# Side-chain variation in a minibinder against EXORDIUM-like 6

The surface of Arabidopsis thaliana EXORDIUM-like 6 (EXL6) covered by this 98-residue minibinder consisted mostly of loops, with a few residues contributed by strands. It presented nonpolar and aromatic side chains alongside positively charged ones. All structures and binding effects described here were computed rather than measured.

Target sequence: REPPSQIPNGTLDLSLLWYGQFTPTQKERVHDFIESLNFDAKEGLDPKVSAWWKVVESYQERFEVKDIYRQKKSNRTVAPRIKVKVVRSYVDEKMKYGKELTMGNGEKLVETAIGNMSKVVPVVLLSAQVRAHGVGFCDGTCQHNALAKIKGQKEPRRYIMVSNPEVECPGECAWPFHTADKGPRGMTYQPASGEVGADALVIQLATGLADLATNPDLTKSLFKSETTPYNDDVKKNHESSSMYIVDPATKCTRVFGSGAFPGFTGRIRVDPITGGAFNSHGINHLKFLIPSIWDPKTKSCWTPM

Starting binder sequence: SPEEFKLWWLKEEIYFLESFIKYLEELVREAEELGDPEFIKFAERALEFLEKLIKILEEALKELKGTGDPEVEEAKEKLEELKKRIEELRKKLEELKE

This is the structural model for those sequences.
């Protein structure tokens, strides 16, 4: 039997589990963002969400990372596309495991999102009522990329868990739509959708998807990337990857435009009609504010503008 | 038309610039009261960025010159107003450094 693959043949199939109560805008925004990753039509407005996703795809040119500061040449000259699809959307409004999730209950939600589908990536989205323990939310991360052991399967499964960026640590996870917890306070912007919890959710989901797609196996290369920024030492001898992972989107946290620095987004745009802040366009001319991603070719955070 | 899209993009940049200038004016006022060196350091970095961005927007606006479009002239006037506010911020910030 073939082992499961997270990104076979350039396709990323997502199984979304919505845990708790979400607004229609939150659900719509996430689906629109995901569809926008695939949207590359010439008549679309630039800069595009899909241009950002192409930087993610370029990692398939097989940059071999010996450590967080060096890369080797790839065998590929053209990166295959990664088409992103939502193949299942499951809603648990009643919150089967309550509002305080343990790591174990979180992994049970992952099992539910997988169901009996062998080639999906489960994405567990937590509503504002929910707190998840043990994953590092409010301690440097707003989304969680990890492996879960699934009953009846020999290989662990990759998953993403996304925090509720509106309530739990909004200064960390909903910035710039909420005052930052670092730097001068008071510099905020309006979400283009009109809902902080929708646009901030997109930011955190985008980070999680980019980090998953650039290191899909969480294998030997991930462990080599678990060094501190100060030296080549690998800090973890275990399979845990959360605290010391240096993934390309996480490396560019809070960078949204050129010239960014702590407390400042960098160069972005503001819609003169709605007041919404954005840096990219998706389907239907929708405006999104998406995070940066490290570009190994330029050795900098790639920004839409 | 391509010219109309460029003008809309420029307006979106000008709106961003104005909101950041307004924020920085409030921050500098607070720095006068608090005397916090971290506020001054942030304001210096921000002002350097604003000075660069306004030059970029001036060049982009020149590429639209000659159309006679009143919206282009309104954008020019707004940008000149913002440029003066940046110059005033620079002066206030230099006074605070002493």
């Amino acid at each position: 039997r073939e082992p499961p693959s997270q990104i076979p043949n350039g396709t990323l199939d997502l199984s979304l589990l919505w845990y708790g109560q979400f607004t229609p805008t939150q659900k719509e925004r996430v689906h629109d963002f995901i569809e926008s990753l695939n949207f590359d039509a010439k008549e679309g407005l630039d800069p595009k969400v899909s241009a950002w996703w192409k930087v993610v795809e370029s990692y398939q040119e097989r940059f071999e990372v010996k450590d967080i500061y060096r890369q080797k040449k790839s065998n590929r000259t053209v990166a295959p596309r990664i088409k992103v699809k939502v193949v299942r959307s499951y809603v648990d409004e009643k919150m089967k495991y309550g509002k305080e999730l343990t790591m174990g209950n979180g992994e049970k939600l992952v099992e539910t999102a997988i169901g009996n589908m062998s080639k999906v990536v489960p994405v567990v989205l937590l509503s504002a009522q929910v707190r998840a323990h043990g994953v590092g939310f409010c301690d440097g991360t707003c989304q969680h990329n990890a492996l879960a052991k699934i009953k009846g399967q020999k290989e662990p499964r990759r998953y993403i868990m996304v925090s509720n960026p509106e309530v739990e640590c909004p200064g960390e996870c909903a910035w710039p739509f909420h005052t930052a917890d670092k730097g001068p306070r008071g510099m905020t912007y309006q979400p283009a959708s009109g809902e902080v919890g929708a646009d901030a959710l997109v930011i955190q989901l985008a980070t999680g998807l980019a980090d998953l797609a650039t290191n899909p196996d969480l294998t030997k290369s991930l462990f080599k990337s678990e060094t501190t920024p100060y030296n080549d030492d690998v800090k973890k001898n275990h399979e845990s990857s959360s605290m010391y992972i240096v993934d390309p989107a996480t490396k560019c946290t809070r960078v949204f435009g050129s010239g960014a620095f702590p407390g400042f987004t960098g160069r972005i745009r503001v819609d003169p009609i709605t007041g919404g802040a954005f840096n990219s366009h998706g389907i239907n001319h929708l405006k999104f504010l998406i995070p940066s991603i490290w570009d190994p070719k330029t050795k900098s955070c790639w920004t839409p503008m | 038309s391509p010219e109309e899209f460029k003008l809309w993009w420029l307006k979106e940049e000008i709106y961003f610039l104005e909101s950041f200038i307004k924020y920085l004016e409030e921050l500098v006022r607070e720095a006068e009261e608090l005397g916090d060196p971290e506020f001054i350091k942030f304001a210096e970095r921000a002002l350097e960025f604003l000075e660069k961005l306004i030059k970029i927007l001036e060049e982009a606006l020149k590429e639209l010159k000659g159309t006679g479009d009143p919206e282009v002239e309104e954008a020019k006037e707004k940008l000149e107003e913002l440029k003066k506010r940046i110059e005033e911020l620079r002066k206030k910030l230099e006074e605070l450094k002493e």

Two binder helices faced the target. On the first, Glu12 formed a salt bridge with target Lys287, Glu13 paired with target Arg267 and Arg269, and a series of aromatic residues lay along the surface. On the second, Phe42, Arg45, Phe49 and Leu53 rested mainly against the target loop running from Gly259 to Arg267. Each trial applied one or more swaps to the baseline, meaning the best design up to that point, and was judged against it.

## The middle of the first helix and its neighbours

Trial 1 combined F20Y, L27N and L53D, which pushed predicted binding sharply downward. Binder Tyr20 lay against target Met187 and Phe264, as phenylalanine had, and Asn27 only grazed target Arg185 from a position that had made no steady contact. Binder Leu53 had rested on target Arg267, but aspartate lost this contact despite its complementary charge, perhaps because it was too short to pair with the arginine. The binder also shifted, and its Glu12 lost packing against target Arg269 and Phe278. No single swap could be assigned the loss.

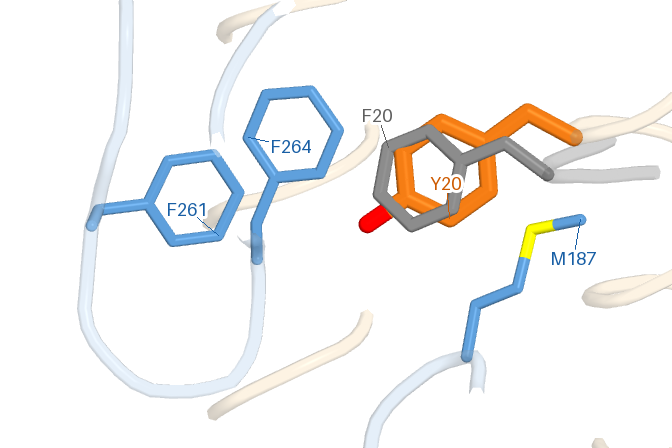
F20Y is shown near target Met187, Phe261 and Phe264, with the old side chain in gray, the new one in orange and target residues in blue. Only one of the repeated predictions is pictured each time, with dashes for its possible hydrogen bonds; a bond that most other predictions lack is treated as absent in the text.

When W8F, Y15I and F20Y were built into the binder in trial 2, it became a far looser predicted partner for the target. Binder Trp8 had touched target Pro272, and Tyr15 had covered target Val270 and Pro272. Aromatic rings stack well on proline, so shrinking one and removing the other may have undermined this patch. The variant could not be placed reliably on the target, however, and its own contacts remained unknown.

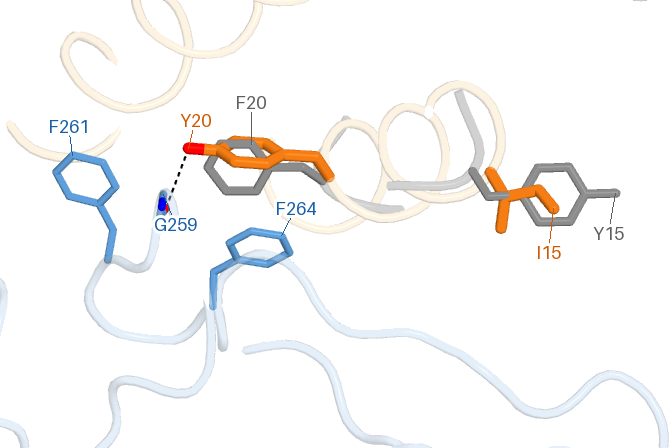
F20Y and Y15I are shown with target Gly259, Phe261 and Phe264, the old binder being laid onto the new pose.

In trial 3, Y15W and L27M were predicted to make the binder stick much less tightly. No dependable binding arrangement emerged. Because binder Leu27 had made no steady contact, one plausible reading was that tryptophan fitted poorly where Tyr15 had met target Val270 and Pro272, although an effect of the methionine could not be excluded. The starting design remained the baseline.

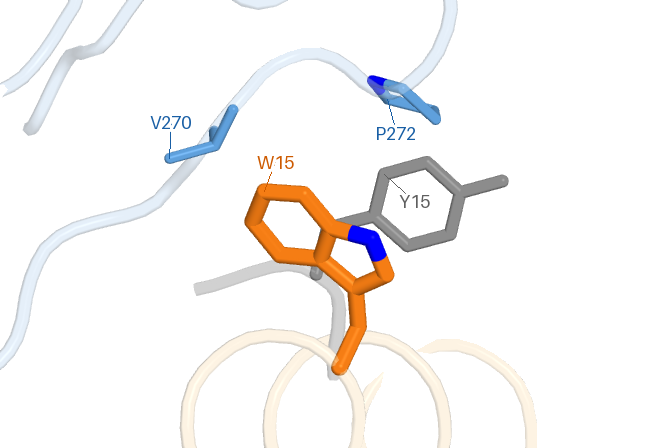
Y15W is shown beside target Val270 and Pro272.

With S19I, F20W and I56E in trial 4, the modelled hold of the binder on the target tightened. Binder Ser19 had lacked a steady partner, whereas isoleucine nestled against target Met187, Tyr189 and Val270. Trp20 kept the contacts with target Met187 and Phe264 and added a hydrogen bond to target Tyr189, which a phenylalanine side chain cannot donate. On the second helix, Ile56 had only brushed target Arg267, but glutamate formed a salt bridge with it.

Each swap thus suited its surroundings, although their contributions were not separated and binder Phe16 lost its contact with target Arg269. All three were carried into the new baseline.

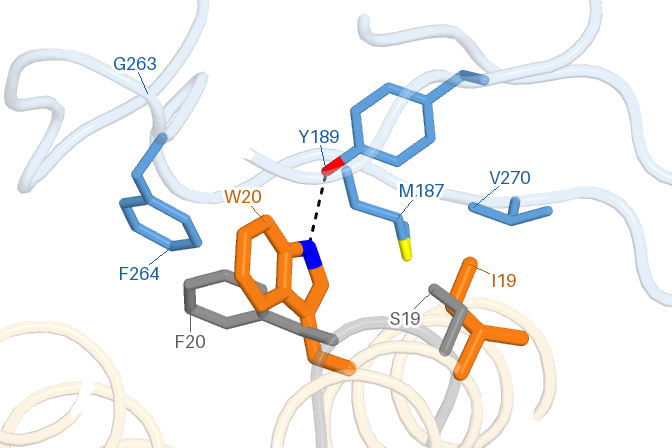
F20W and S19I are shown among target Met187, Tyr189, Gly263, Phe264 and Val270.

## The target's arginines and the adjoining nonpolar patch

The complex bearing E13Q, I19S and E56I, examined in trial 5, was predicted to be far looser than that of the baseline. Binder Glu13 had formed salt bridges with target Arg267 and Arg269, and Glu56 with Arg267, so the swaps removed negative charge facing these arginines. Serine also lacked the nonpolar bulk that Ile19 had set against the target. These losses offered a likely explanation, but the variant's placement was too uncertain to confirm it.

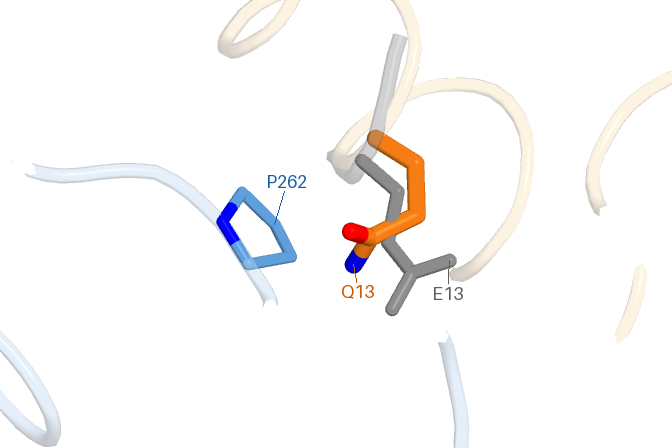
E13Q is shown with target Pro262, the old binder being superimposed on the new pose.

Trial 6 joined I19S, L53I and E56I, and drove computed binding steeply downward. Binder Glu13 was retained this time, yet the model again found no trustworthy position for the binder. Besides undoing the changes at positions 19 and 56, the variant put a differently branched side chain where binder Leu53 had met target Arg267, which may have altered the fit.

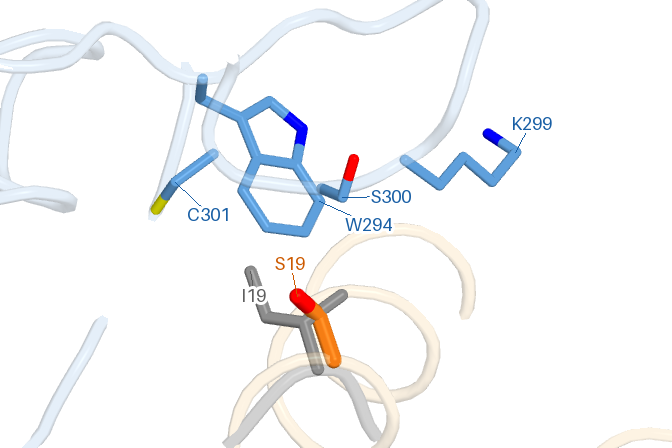
I19S is shown with target Trp294, Lys299, Ser300 and Cys301, the old binder being overlaid on the new pose.

Once I19S, F42S and E56I were introduced in trial 7, the target was expected to find the binder a much looser partner. Binder Phe42 had covered target Pro184, Gly186, Phe261 and Gly263, a loop surface that serine could hardly span, though no reliable structure showed the result. Trials 5 to 7 all included I19S and E56I, which cast suspicion on that pair and left the separate costs of E13Q, L53I and F42S unknown. None of these variants was kept.

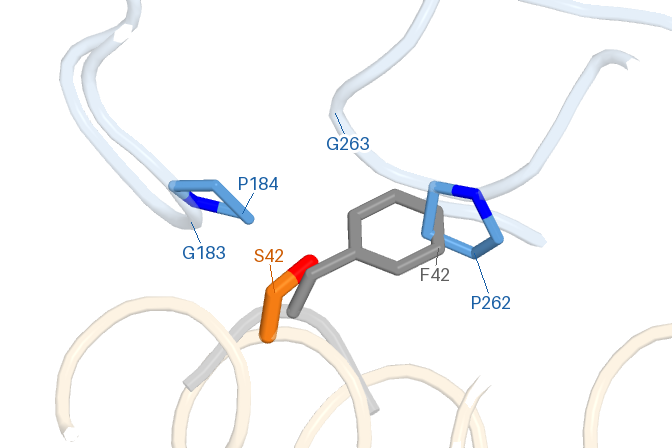
F42S is shown with target Gly183, Pro184, Pro262 and Gly263, the old binder being laid onto the new pose.

## The aromatic residues along the first helix

In trial 8, F5Y made the binder stick slightly more tightly in the prediction. Binder Phe5 had touched target Leu45, whereas tyrosine made no steady contact in this model, and binder Glu12 gained packing against target Val270. The contacts at position 5 did not explain the small improvement. Tyr5 entered the baseline.

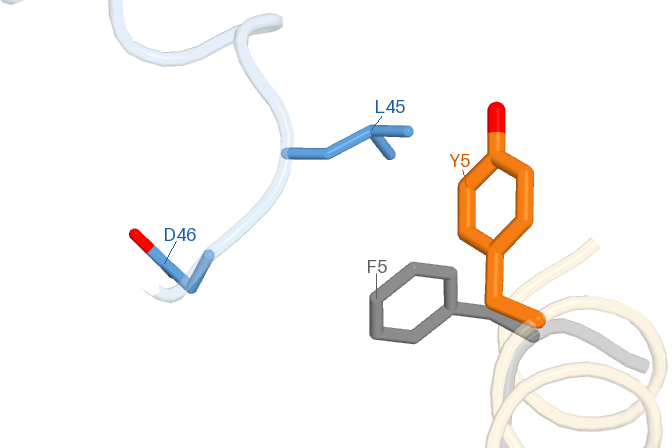
F5Y is shown near target Leu45 and Asp46.

With Y15E and F16Y in trial 9, the predicted hold loosened greatly, and the swaps were discarded. Binder Phe16 had sat among target Tyr189, Phe264, Arg267, Ile268 and Val270, where an added hydroxyl might have lacked room or a polar partner. Glutamate at position 15 meanwhile replaced a ring with a charge next to the target's nonpolar Val270 and Pro272. Either change could have been responsible, and the variant had no well-defined binding mode to inspect.

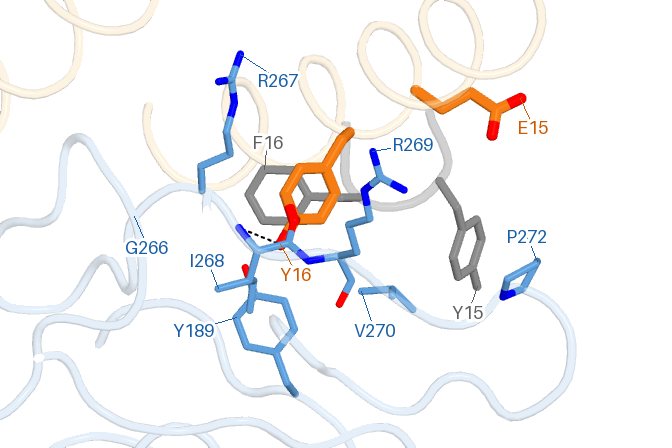
F16Y and Y15E are shown with target Tyr189, Gly266 through Val270, and Pro272.

In trial 10, the complex carrying W9Y and F39M was computed to be slightly tighter than that of the baseline. Binder Tyr9 preserved the packing of tryptophan against target Arg269 and added a hydrogen bond to the backbone of target Asp46. Neither Phe39 nor Met39 of the binder steadily touched the target. The new hydrogen bond was therefore a plausible source of the gain, although W9Y was not tested alone. Both swaps were carried forward.

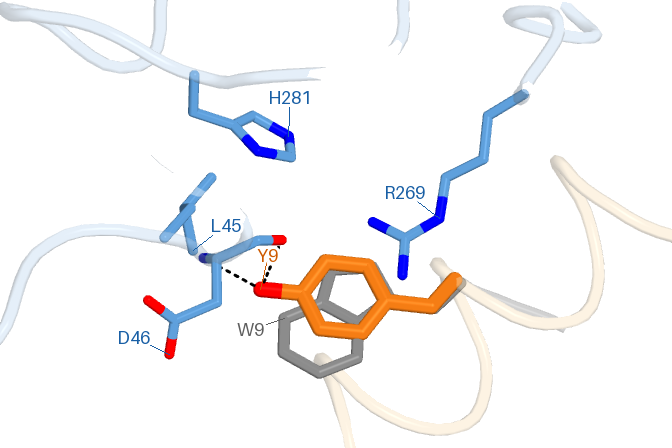
W9Y is shown with target Leu45, Asp46, Arg269 and His281.

Y5V, in trial 11, moved predicted binding essentially nowhere. In the current baseline, binder Tyr5 did rest against target Leu45. Valine gave up that contact, and binder Glu12 lost its packing against target Val270. The tolerance of these losses suggested that position 5 contributed little, and tyrosine was retained.

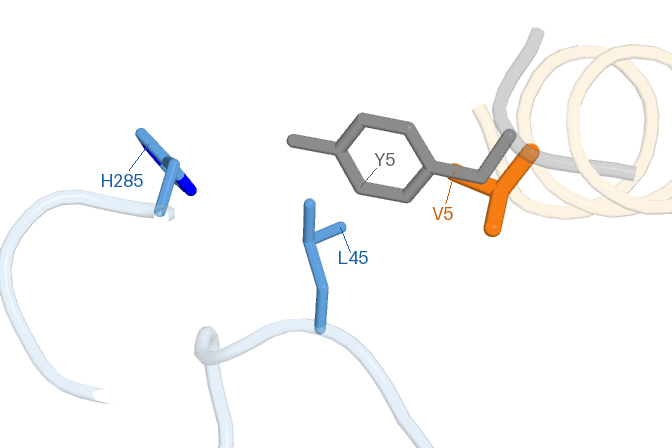
Y5V is shown near target Leu45 and His285.

When F16S alone was engineered into the binder in trial 12, it became a far looser partner in the model. Serine touched target Arg269 and Val270 and hydrogen-bonded to the Val270 backbone, but the ring's contacts with target Tyr189, Phe264, Arg267 and Ile268 disappeared. The backbone hydrogen bond between binder Glu12 and target Val270 was also lost. New contacts made by binder Trp8 and Tyr9 did not compensate, suggesting that filling this central site mattered more than adding contacts around it. Phe16 stayed.

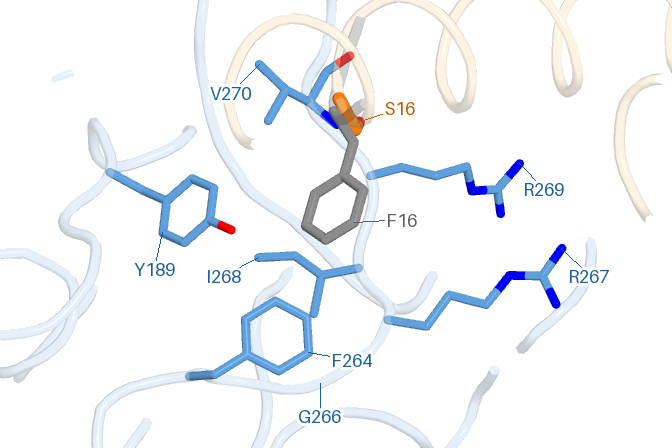
F16S is shown among target Tyr189, Phe264 and Gly266 through Val270.

In trial 13, W20G and M39F were predicted to make the binder stick far less tightly. Glycine scarcely reached target Met187 and Phe264 and lost the hydrogen bond to target Tyr189. The binder shifted, and although its Phe39 met target Pro184, its Tyr9 no longer bonded to target Asp46. Loss of the large ring, perhaps compounded by glycine's tendency to destabilise helices, seemed the likelier cause, but the swaps were not separated. Neither was adopted.

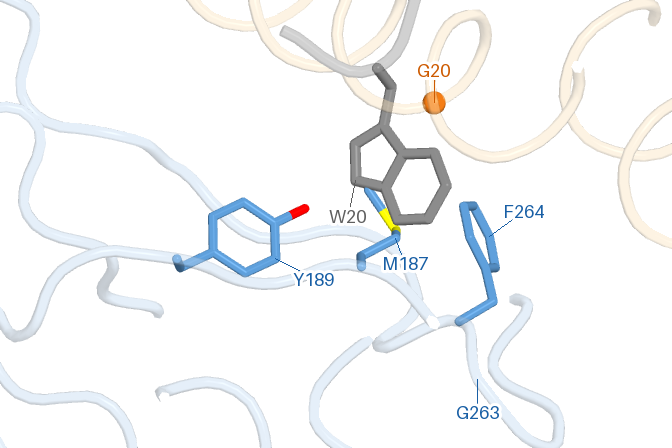
W20G is shown with target Met187, Tyr189, Gly263 and Phe264.

## The second helix beside target Arg267

With E56V in trial 14, the computed hold on the target was about unchanged, and the baseline stood. Valine only skimmed target Arg267, where glutamate had formed a salt bridge, while binder Phe49 gained a contact with target Ser258. The bridge thus appeared dispensable, possibly because binder Glu13 already paired with the same arginine. This pointed, indirectly, to positions 19 and 20 as the main source of the gain in trial 4.

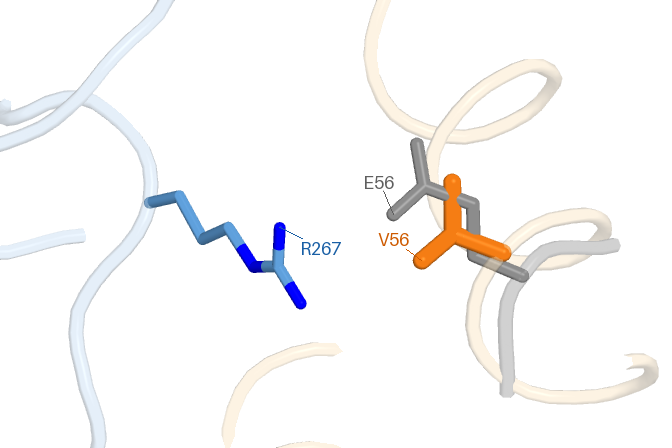
E56V is shown beside target Arg267.

## The interface as a whole

The best design overall was that of trial 10, which carried F5Y, W9Y, S19I, F20W, F39M and I56E. Its interface was modelled with confidence, and its predicted binding was far better than that of the start.

Final binder sequence: SPEEYKLWYLKEEIYFLEIWIKYLEELVREAEELGDPEMIKFAERALEFLEKLIKELEEALKELKGTGDPEVEEAKEKLEELKKRIEELRKKLEELKE

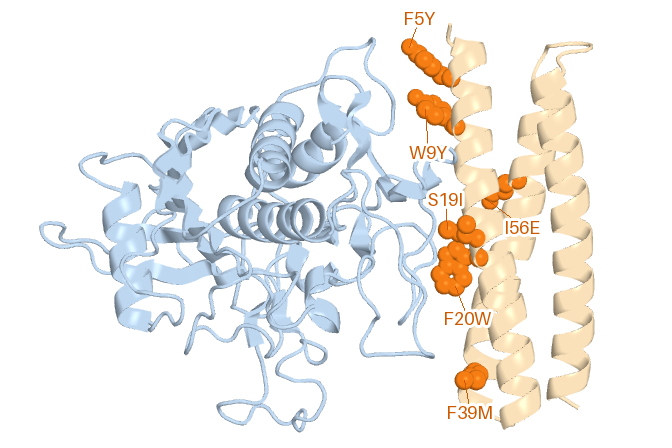
The whole final complex is shown with the target in pale blue, the binder in pale orange and the side chains that differ from the start as orange spheres.

The predictions favoured a binder whose first helix laid large nonpolar side chains over target Met187, Tyr189, Phe264 and Val270. Binder Phe16 had the most direct support. Evidence from combined swaps also favoured isoleucine at 19, tryptophan at 20 with its hydrogen bond, and tyrosine at 15 beside target Pro272. Around this core, the best design kept Glu12 and Glu13 opposite the target's positive charges, and Trp8, Phe42, Phe49 and Leu53 against its loops, although none of these was varied alone. Tyrosines at binder positions 5 and 9 accompanied only slight predicted gains, and positions 5 and 56 tolerated valine.

The predictions argued most strongly against small or polar replacements at binder positions 16, 19 and 20. They also disfavoured every combination that replaced Tyr15 or put tyrosine at 16 or 20. On this surface, they favoured keeping the nonpolar centre filled, with polar contacts added to that packing rather than exchanged for it.